The target is the bacterial molybdopterin synthase sulfur carrier subunit: MEIEVKLFATLRDYLPKGSSRFSCKMKVDGSTRVQDILSRLKIPEEMPKIILVNGVHGKKDQLLKEGDVLSIFPPVAGG

The starting binder is an antibody Fv: VH: QITLKESGPTLVKPTQTLTLTCTFSGFLLGSIDDQDSWIRQPPGKALEWLASITDSDAEFYNPSLKSRLTVTKDTSKNQVVLTMTNMDPVDTATYYCARFDDDYNGYWGQGTLVTVSS VL: DIQMTQSPSSLSTSVGDRVTITCRASQDIRYYLAWYQQKPGKAPKLLIYDATSLQSGVASRFSGSGSGTDFTFTISSLQPEDVATYFCQQDYEIQLTFGQGTKLEIK

Backbone model:
Amino acid sequence: MEIEVKLFATLRDYLPKGSSRFSCKMKVDGSTRVQDILSRLKIPEEMPKIILVNGVHGKKDQLLKEGDVLSIFPPVAGG
Amino acid sequence: QITLKESGPTLVKPTQTLTLTCTFSGFLLGSIDDQDSWIRQPPGKALEWLASITDSDAEFYNPSLKSRLTVTKDTSKNQVVLTMTNMDPVDTATYYCARFDDDYNGYWGQGTLVTVSS
Amino acid sequence: DIQMTQSPSSLSTSVGDRVTITCRASQDIRYYLAWYQQKPGKAPKLLIYDATSLQSGVASRFSGSGSGTDFTFTISSLQPEDVATYFCQQDYEIQLTFGQGTKLEIK
């Protein structure tokens, strides 16, 4: 199984080498959750972030499946 | 080839709501998960980011203007729309739409000058 | 927000001269900095992305350097067609911010 992970703004620092500007593809299995992807990318758990799965707000414990698009953003300050 | 074009009124009275439309040609919205932005430039001044929307429908707004701004996407018309309420003469600027893609390209519309006066 | 401060505000120099423009960010933005050229009545044109990378189709006399908070844009040998305003832009945060610009003129 493969998903697409999109990281925006400051979170682009966590993209693997050889990634596109905003995105990479990652292999998952039937037990992979959003929080597992955050851990594999070394994104700190305590960092404020907005998580979308296929355009809908996702939870850290949400299971991922083939073809999912995981998008992660930092919040905009002062908002 | 990818092109962007801003459309909307060029003259707006104070307190009115501005609606600007960015129409894309050469690709379909939703086919590439990129960032579409509205950016303005007052005459002789620096560019100012207003709002962005992604193909995942995440919306981001300049905090100093957030209460006045709405950005939406209409994939059936291949358009991104900006609404800005309570216009004031200080909002007179050239308004650009821009797309920043996954391959480091930046596509800008030609810009549209919006004058806010009585 | 991240404030971008450019220097100088304007610059008048001769064809063939080396031009240097600096940009300082109010906080560490790593390498997430772009340089643009803007001619009157036109949209900005991207010249340099990620602080040092030359955009496709841009002349090799343009270059960028720096990281963190201090960045430099250089034109190695000024040409008549380079008369424009130049500015930096950070995209480290979602709130994009821009330098105020440097107006470049020929003596």

The site combines a charged patch (Arg12 and Asp13 on a helix, Arg21 on a loop) with a strand surface bearing Lys6, Phe8, Ser71 and Phe73. Loop residues Ala9, Phe22, Pro74 and Val76 add nonpolar surface. The light chain covers the helix, heavy CDR-H3 follows the Arg21 loop, and CDR-H2 lies over Phe73.

Binder residues are marked heavy or light, and unmarked residues are the target's. Numbering is sequential along each chain. All structures and binding effects here come from a prediction model, not from experiments.

## Mutant 1: light R30N/D91S

Light Arg30 forms a salt bridge with Asp13, and light Asp91 pairs with Arg12 and Arg21. With both neutralized, the mutant is predicted to bind far worse. No reliable pose emerges. Lost charge pairing is the likely cause, though the two mutations cannot be separated.

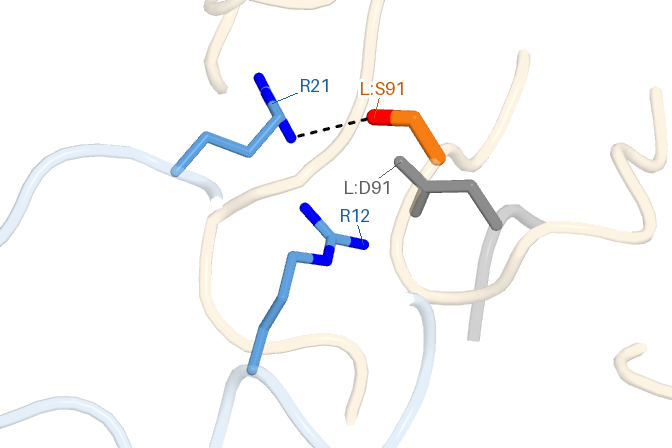
Light D91S is shown with the old side chain gray, the new one orange, and target Arg12 and Arg21 blue. Dashes in these pictures mark polar contacts in a single prediction; the text goes by what most predictions agree on, which may be fewer bonds.

## Mutant 2: light Y92L

Light Tyr92 rests on Thr10, and their backbones share a hydrogen bond. Leucine is expected to hurt badly, and the complex cannot be placed with confidence. Leucine could make the same backbone bond, so the tyrosine side chain probably matters.

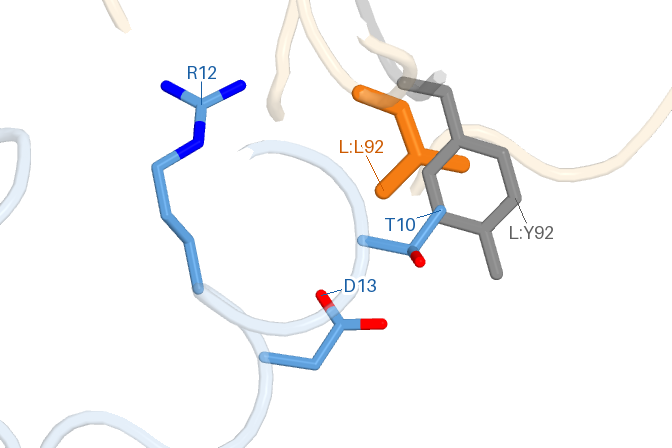
Light Y92L is shown with target Thr10, Arg12 and Asp13.

## Mutant 3: heavy D101V

Heavy Asp101 hydrogen-bonds to Arg21 through its own backbone. The valine mutant is predicted to bind much worse, with an uncertain pose. A backbone contact alone does not explain this; aspartate may help shape CDR-H3.

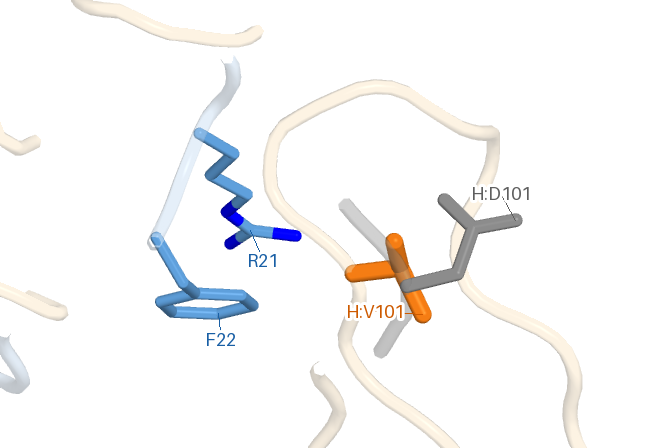
Heavy D101V is laid onto the baseline pose beside target Arg21 and Phe22.

## Mutant 4: heavy D33V/S56E

Heavy Asp33 lies against Lys6, while heavy Ser56 only grazes Leu52, Gly55 and Ser71. Together the mutations are expected to help greatly, and this becomes the baseline.

Heavy Val33 contacts Lys6, Phe8 and Phe22. Heavy Glu56 forms a salt bridge with Lys6 and hydrogen-bonds to Ser71 and the Gly55 backbone, and heavy Asp55 also pairs with Lys6. Removing a charge beside the aromatic rings while CDR-H2 engages the lysine plausibly helps, but neither mutation is tested alone.

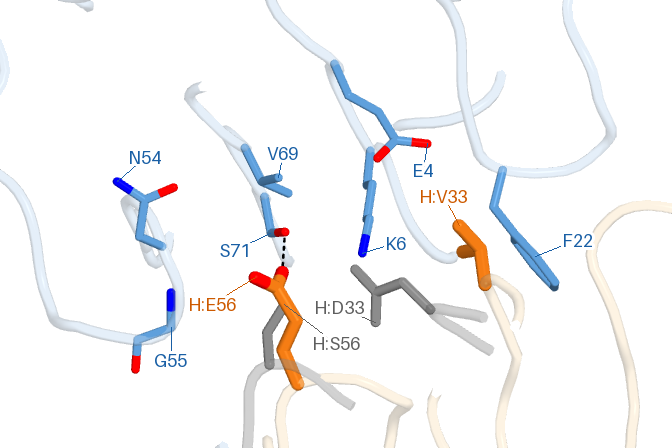
Heavy D33V/S56E is shown amid target residues including Lys6, Phe22, Gly55 and Ser71.

## Mutant 5: heavy D55T/D102P, light Y32F

Heavy Asp55 pairs with Lys6, heavy Asp102 hydrogen-bonds along Arg21 to Ser23, and light Tyr32 bonds to Asp13. Predicted binding is far worse, and no dependable pose results. Each mutation removes a bonding group, and proline also lacks a backbone NH, so any could contribute.

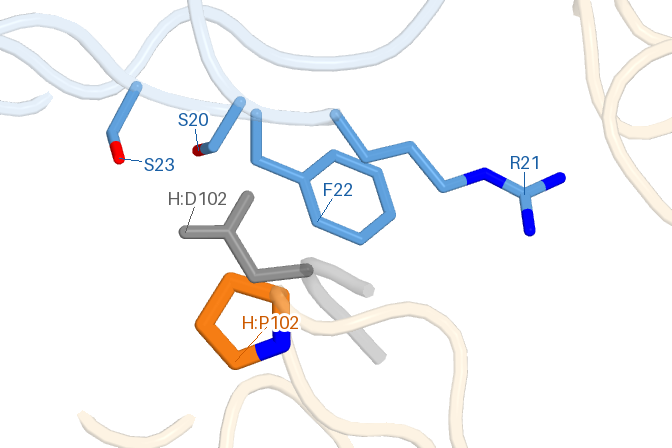
Heavy D102P is shown with target Ser20 through Ser23.

## Mutant 6: heavy V33S/Y104P

Heavy Val33 touches Lys6, Phe8 and Phe22, and heavy Tyr104 leans on Arg21. This pair of mutations is expected to hurt severely. Heavy Ser33 keeps only Phe22. Heavy Pro104 still meets Arg21, but heavy Asp101 and Asp102 lose backbone bonds to it, suggesting that proline distorts the loop.

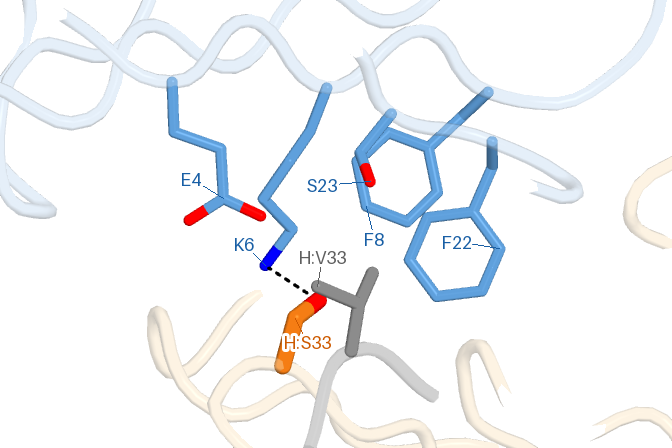
Heavy V33S is shown near target Lys6, Phe8 and Phe22.

## Mutant 7: light Y32W

Light Tyr32 sits against Arg12 and Asp13, hydrogen-bonding to the latter. With tryptophan, the design is predicted to bind worse. The Arg12 contact and a bond to Asp13 remain, but packing against Asp13 goes, and heavy Asp102 leaves Ser20. The larger ring may fit less well.

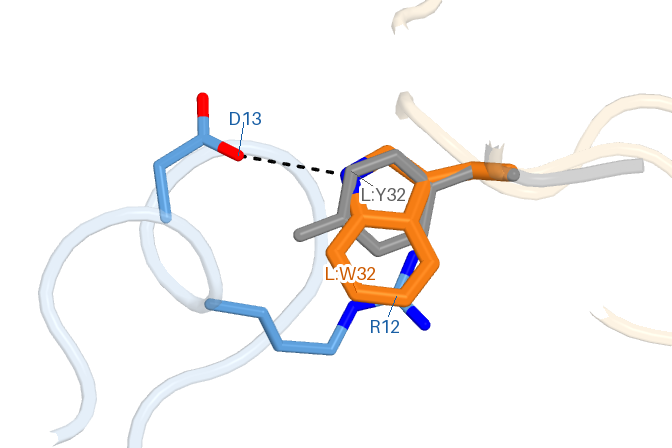
Light Y32W is shown with target Arg12 and Asp13.

## Mutant 8: heavy D102Y, light Y32H

Heavy Asp102 bonds to the backbone from Arg21 to Ser23, and light Tyr32 contacts Arg12 and Asp13. Replacing both is expected to hurt greatly and leaves the pose unresolved. Tyrosine probably cannot mimic the compact carboxylate, though the shorter histidine may share the blame.

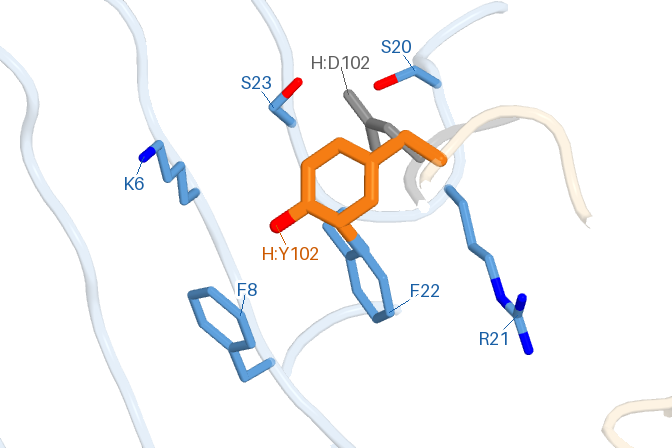
Heavy D102Y is shown with target Lys6, Phe8 and Ser20 through Ser23.

## Mutant 9: heavy D101K

Lysine replaces heavy Asp101, whose backbone bonds to Arg21. The mutant is predicted to bind far worse. Heavy Lys101 makes no lasting contact and heavy Asp102 loses its backbone pairing with Arg21, although light Asp50 gains a salt bridge there. As with valine, the loop may need aspartate to hold its shape beside the arginine.

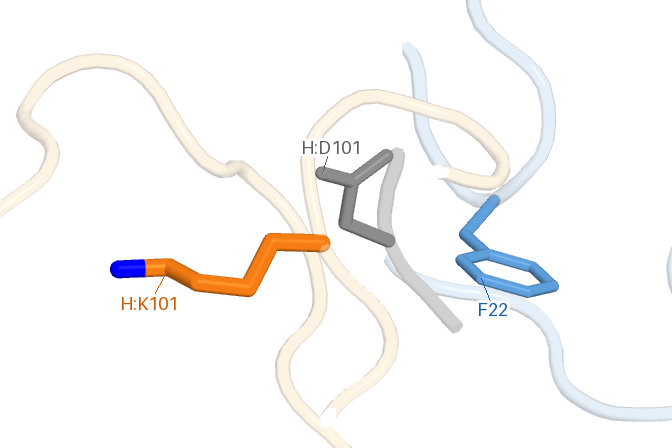
Heavy D101K is shown with target Phe22.

## Mutant 10: heavy D55F

Heavy Asp55 forms a salt bridge with Lys6. Phenylalanine here is expected to hurt. The ring only brushes Lys6, and heavy Val33 loses Phe8 and Phe22, so the charge pair may also steady the neighboring packing.

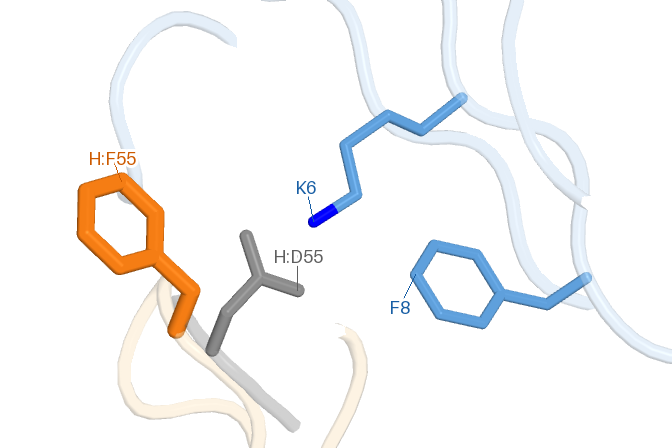
Heavy D55F is shown with target Lys6 and Phe8.

## Mutant 11: heavy F60R, light D91A

Heavy Phe60 lies on Phe73, and light Asp91 pairs with Arg12 and Arg21. The combination is predicted to bind much worse, without a trustworthy pose. Either lost aromatic packing or lost salt bridges could account for it.

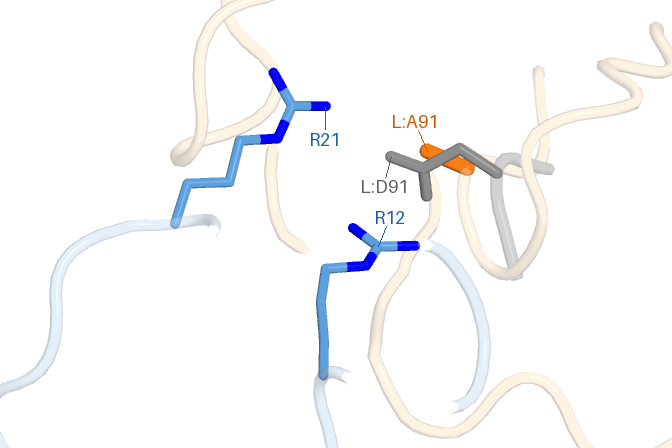
Light D91A is laid onto the baseline pose beside target Arg12 and Arg21.

## Mutant 12: heavy D55E/N105D, light I94L

Heavy Asp55 pairs with Lys6, heavy Asn105 skims Arg21, and light Ile94 contacts Ala9, Pro74 and Val76. These mutations are expected to hurt. Heavy Glu55 and light Leu94 keep the same partners, heavy Asp105 has no stable one, and heavy Val33 loses its packing. Small shape changes may shift the fit, but no single cause is isolated.

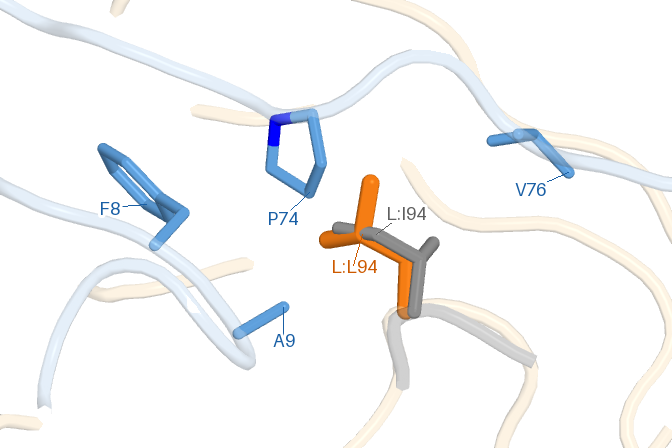
Light I94L is shown with target Phe8, Ala9, Pro74 and Val76.

## Mutant 13: heavy V33S/E59K, light E93A

Heavy Val33 contacts Lys6, Phe8 and Phe22, heavy Glu59 has no consistent partner, and light Glu93 grazes Ala9. Predicted binding is about the same, so the baseline stays. Neither new heavy residue holds a contact, and light Ala93 still grazes Ala9. Unless the mutations offset each other, valine's packing is dispensable, which points toward proline as the main problem in mutant 6.

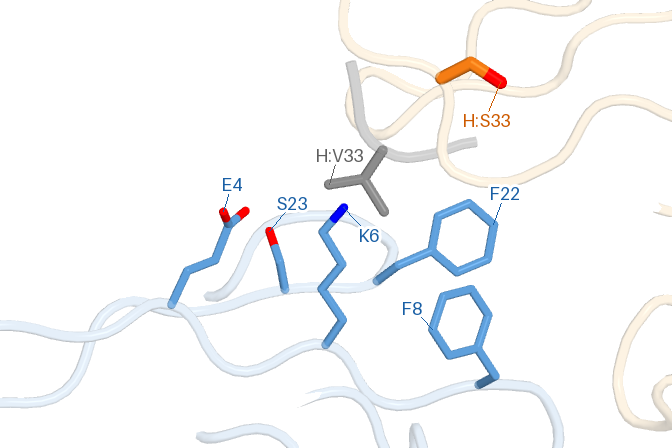
Heavy V33S is shown beside target Lys6, Phe8 and Phe22.

## Mutant 14: light E93T

Light Glu93, in marginal contact with Ala9, now changes alone. The mutant is predicted to bind better and becomes the baseline. Light Thr93 only brushes Ala9 and Thr10, but light Tyr92 gains a hydrogen bond to Asp13 and heavy Trp49 reaches Val76, while some packing against Ser20 and Asp13 goes. The benefit is probably indirect, perhaps through the shape of CDR-L3.

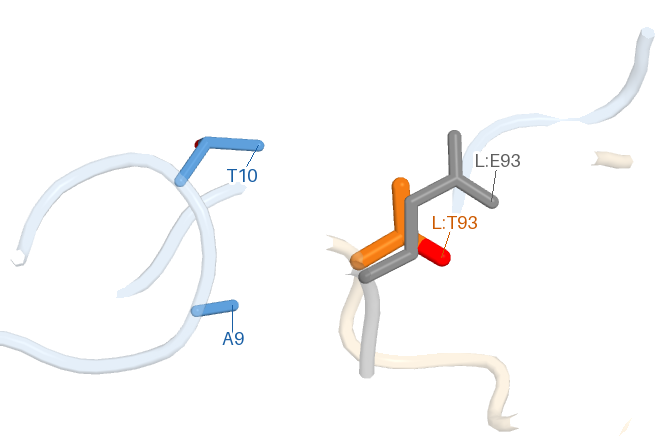
Light E93T is shown with target Ala9 and Thr10.

## Mutant 15: heavy V33T/E56S/Y104W

Heavy Val33 touches Lys6, Phe8 and Phe22; heavy Glu56 engages Lys6, Gly55 and Ser71; heavy Tyr104 rests on Arg21. The set is expected to help and is carried forward.

Heavy Thr33 hydrogen-bonds to Lys6 and still touches Phe22, heavy Ser56 keeps only the Ser71 bond, and heavy Trp104 spans Ser20 and Arg21. The new hydroxyl and broader ring may outweigh the lost salt bridge, though their shares are unknown.

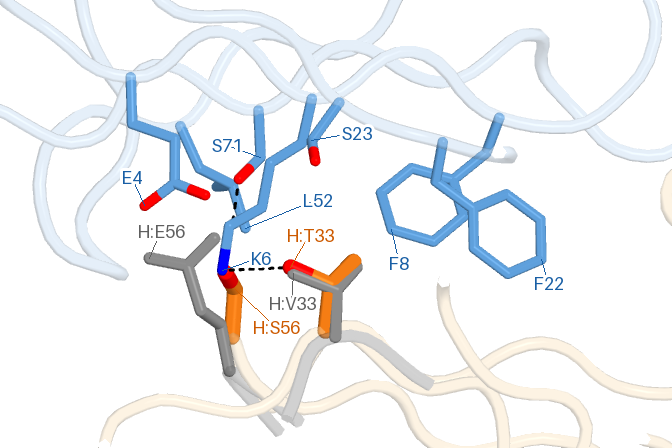
Heavy V33T/E56S is shown amid target residues including Lys6, Phe8, Phe22 and Ser71.

## Mutant 16: heavy E59K/W104Y/G106D

Heavy Trp104 covers Ser20 and Arg21, while heavy Glu59 and Gly106 make no persistent contact. This mutant is predicted to bind far worse. Heavy Lys59 stays unengaged and heavy Tyr104 touches only Arg21. Heavy Asp106 gains a salt bridge to Arg21, but heavy Asn105 loses its backbone bond there. Since the lysine and tyrosine both appear in mutant 13, losing a flexible glycine is the leading suspect.

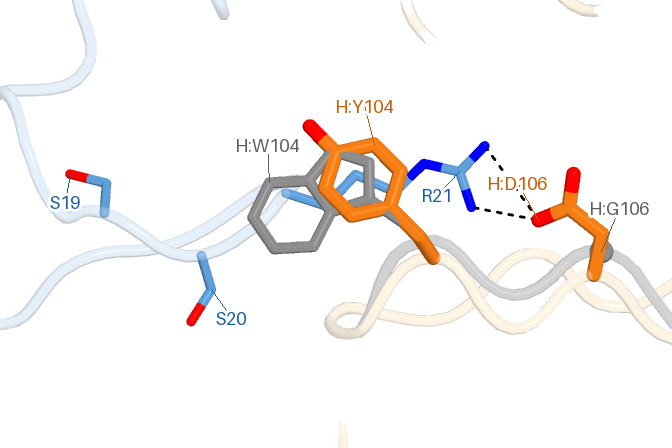
Heavy W104Y/G106D is shown with target Ser19, Ser20 and Arg21.

## Mutant 17: heavy D102L

Heavy Asp102 hydrogen-bonds along Arg21 to Ser23 while sitting near the like-charged Glu4. Leucine is expected to hurt greatly. It merely rests on Phe22, and the bonds from heavy Thr33 to Lys6 and heavy Asp101 to Arg21 also disappear. The aspartate's network appears to outweigh any repulsion from Glu4.

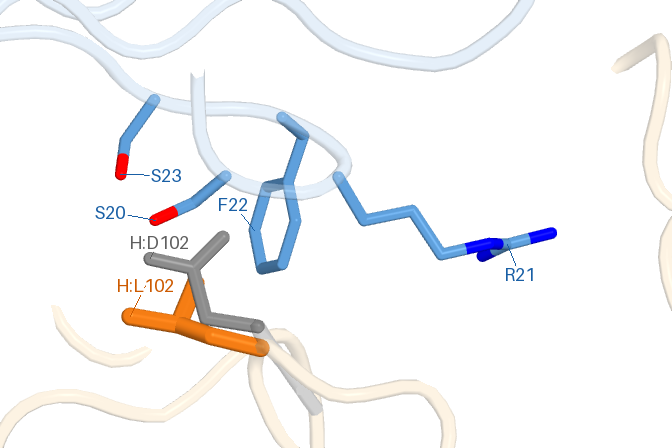
Heavy D102L is shown with target Ser20 through Ser23.

## What the predictions favor

The best design is mutant 15: VH: QITLKESGPTLVKPTQTLTLTCTFSGFLLGSITDQDSWIRQPPGKALEWLASITDSDAEFYNPSLKSRLTVTKDTSKNQVVLTMTNMDPVDTATYYCARFDDDWNGYWGQGTLVTVSS VL: DIQMTQSPSSLSTSVGDRVTITCRASQDIRYYLAWYQQKPGKAPKLLIYDATSLQSGVASRFSGSGSGTDFTFTISSLQPEDVATYFCQQDYTIQLTFGQGTKLEIK

It differs from the start by heavy D33T/Y104W and light E93T, with heavy position 56 back at serine. It is predicted to bind far better than the start, through a confidently modelled interface.

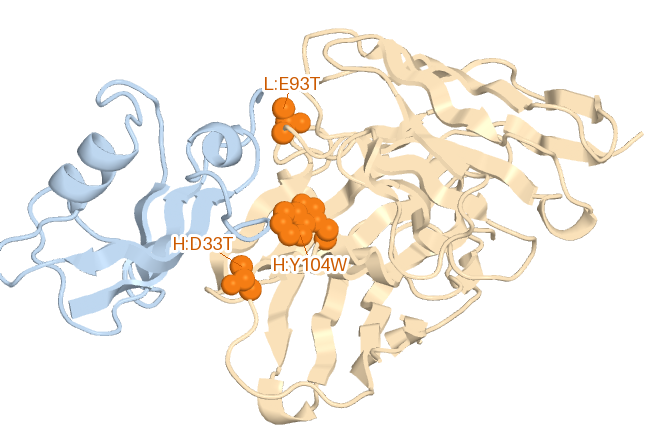
The final complex is shown with the target pale blue, the binder pale orange, and side chains that differ from the start as orange spheres.

The predictions favor aspartates around the target's basic residues: heavy Asp101 and Asp102 at the Arg21 loop, heavy Asp55 at Lys6, and probably light Asp91 at Arg12 and Arg21. At the helix they favor light Tyr32 and Tyr92, with light Arg30 facing Asp13. Heavy Phe60 and light Ile94 cover the nonpolar surface around Phe73 and Val76, though neither is tested alone.

The best-ranked combination adds a small uncharged residue at heavy 33, a broad aromatic at heavy 104 and threonine at light 93. The predictions argue against proline in CDR-H3, hydrophobic or positive replacements for the key aspartates, a larger ring at light 32, and probably replacing heavy Gly106. An extra salt bridge does not appear to make up for disturbed backbone hydrogen bonds to Arg21.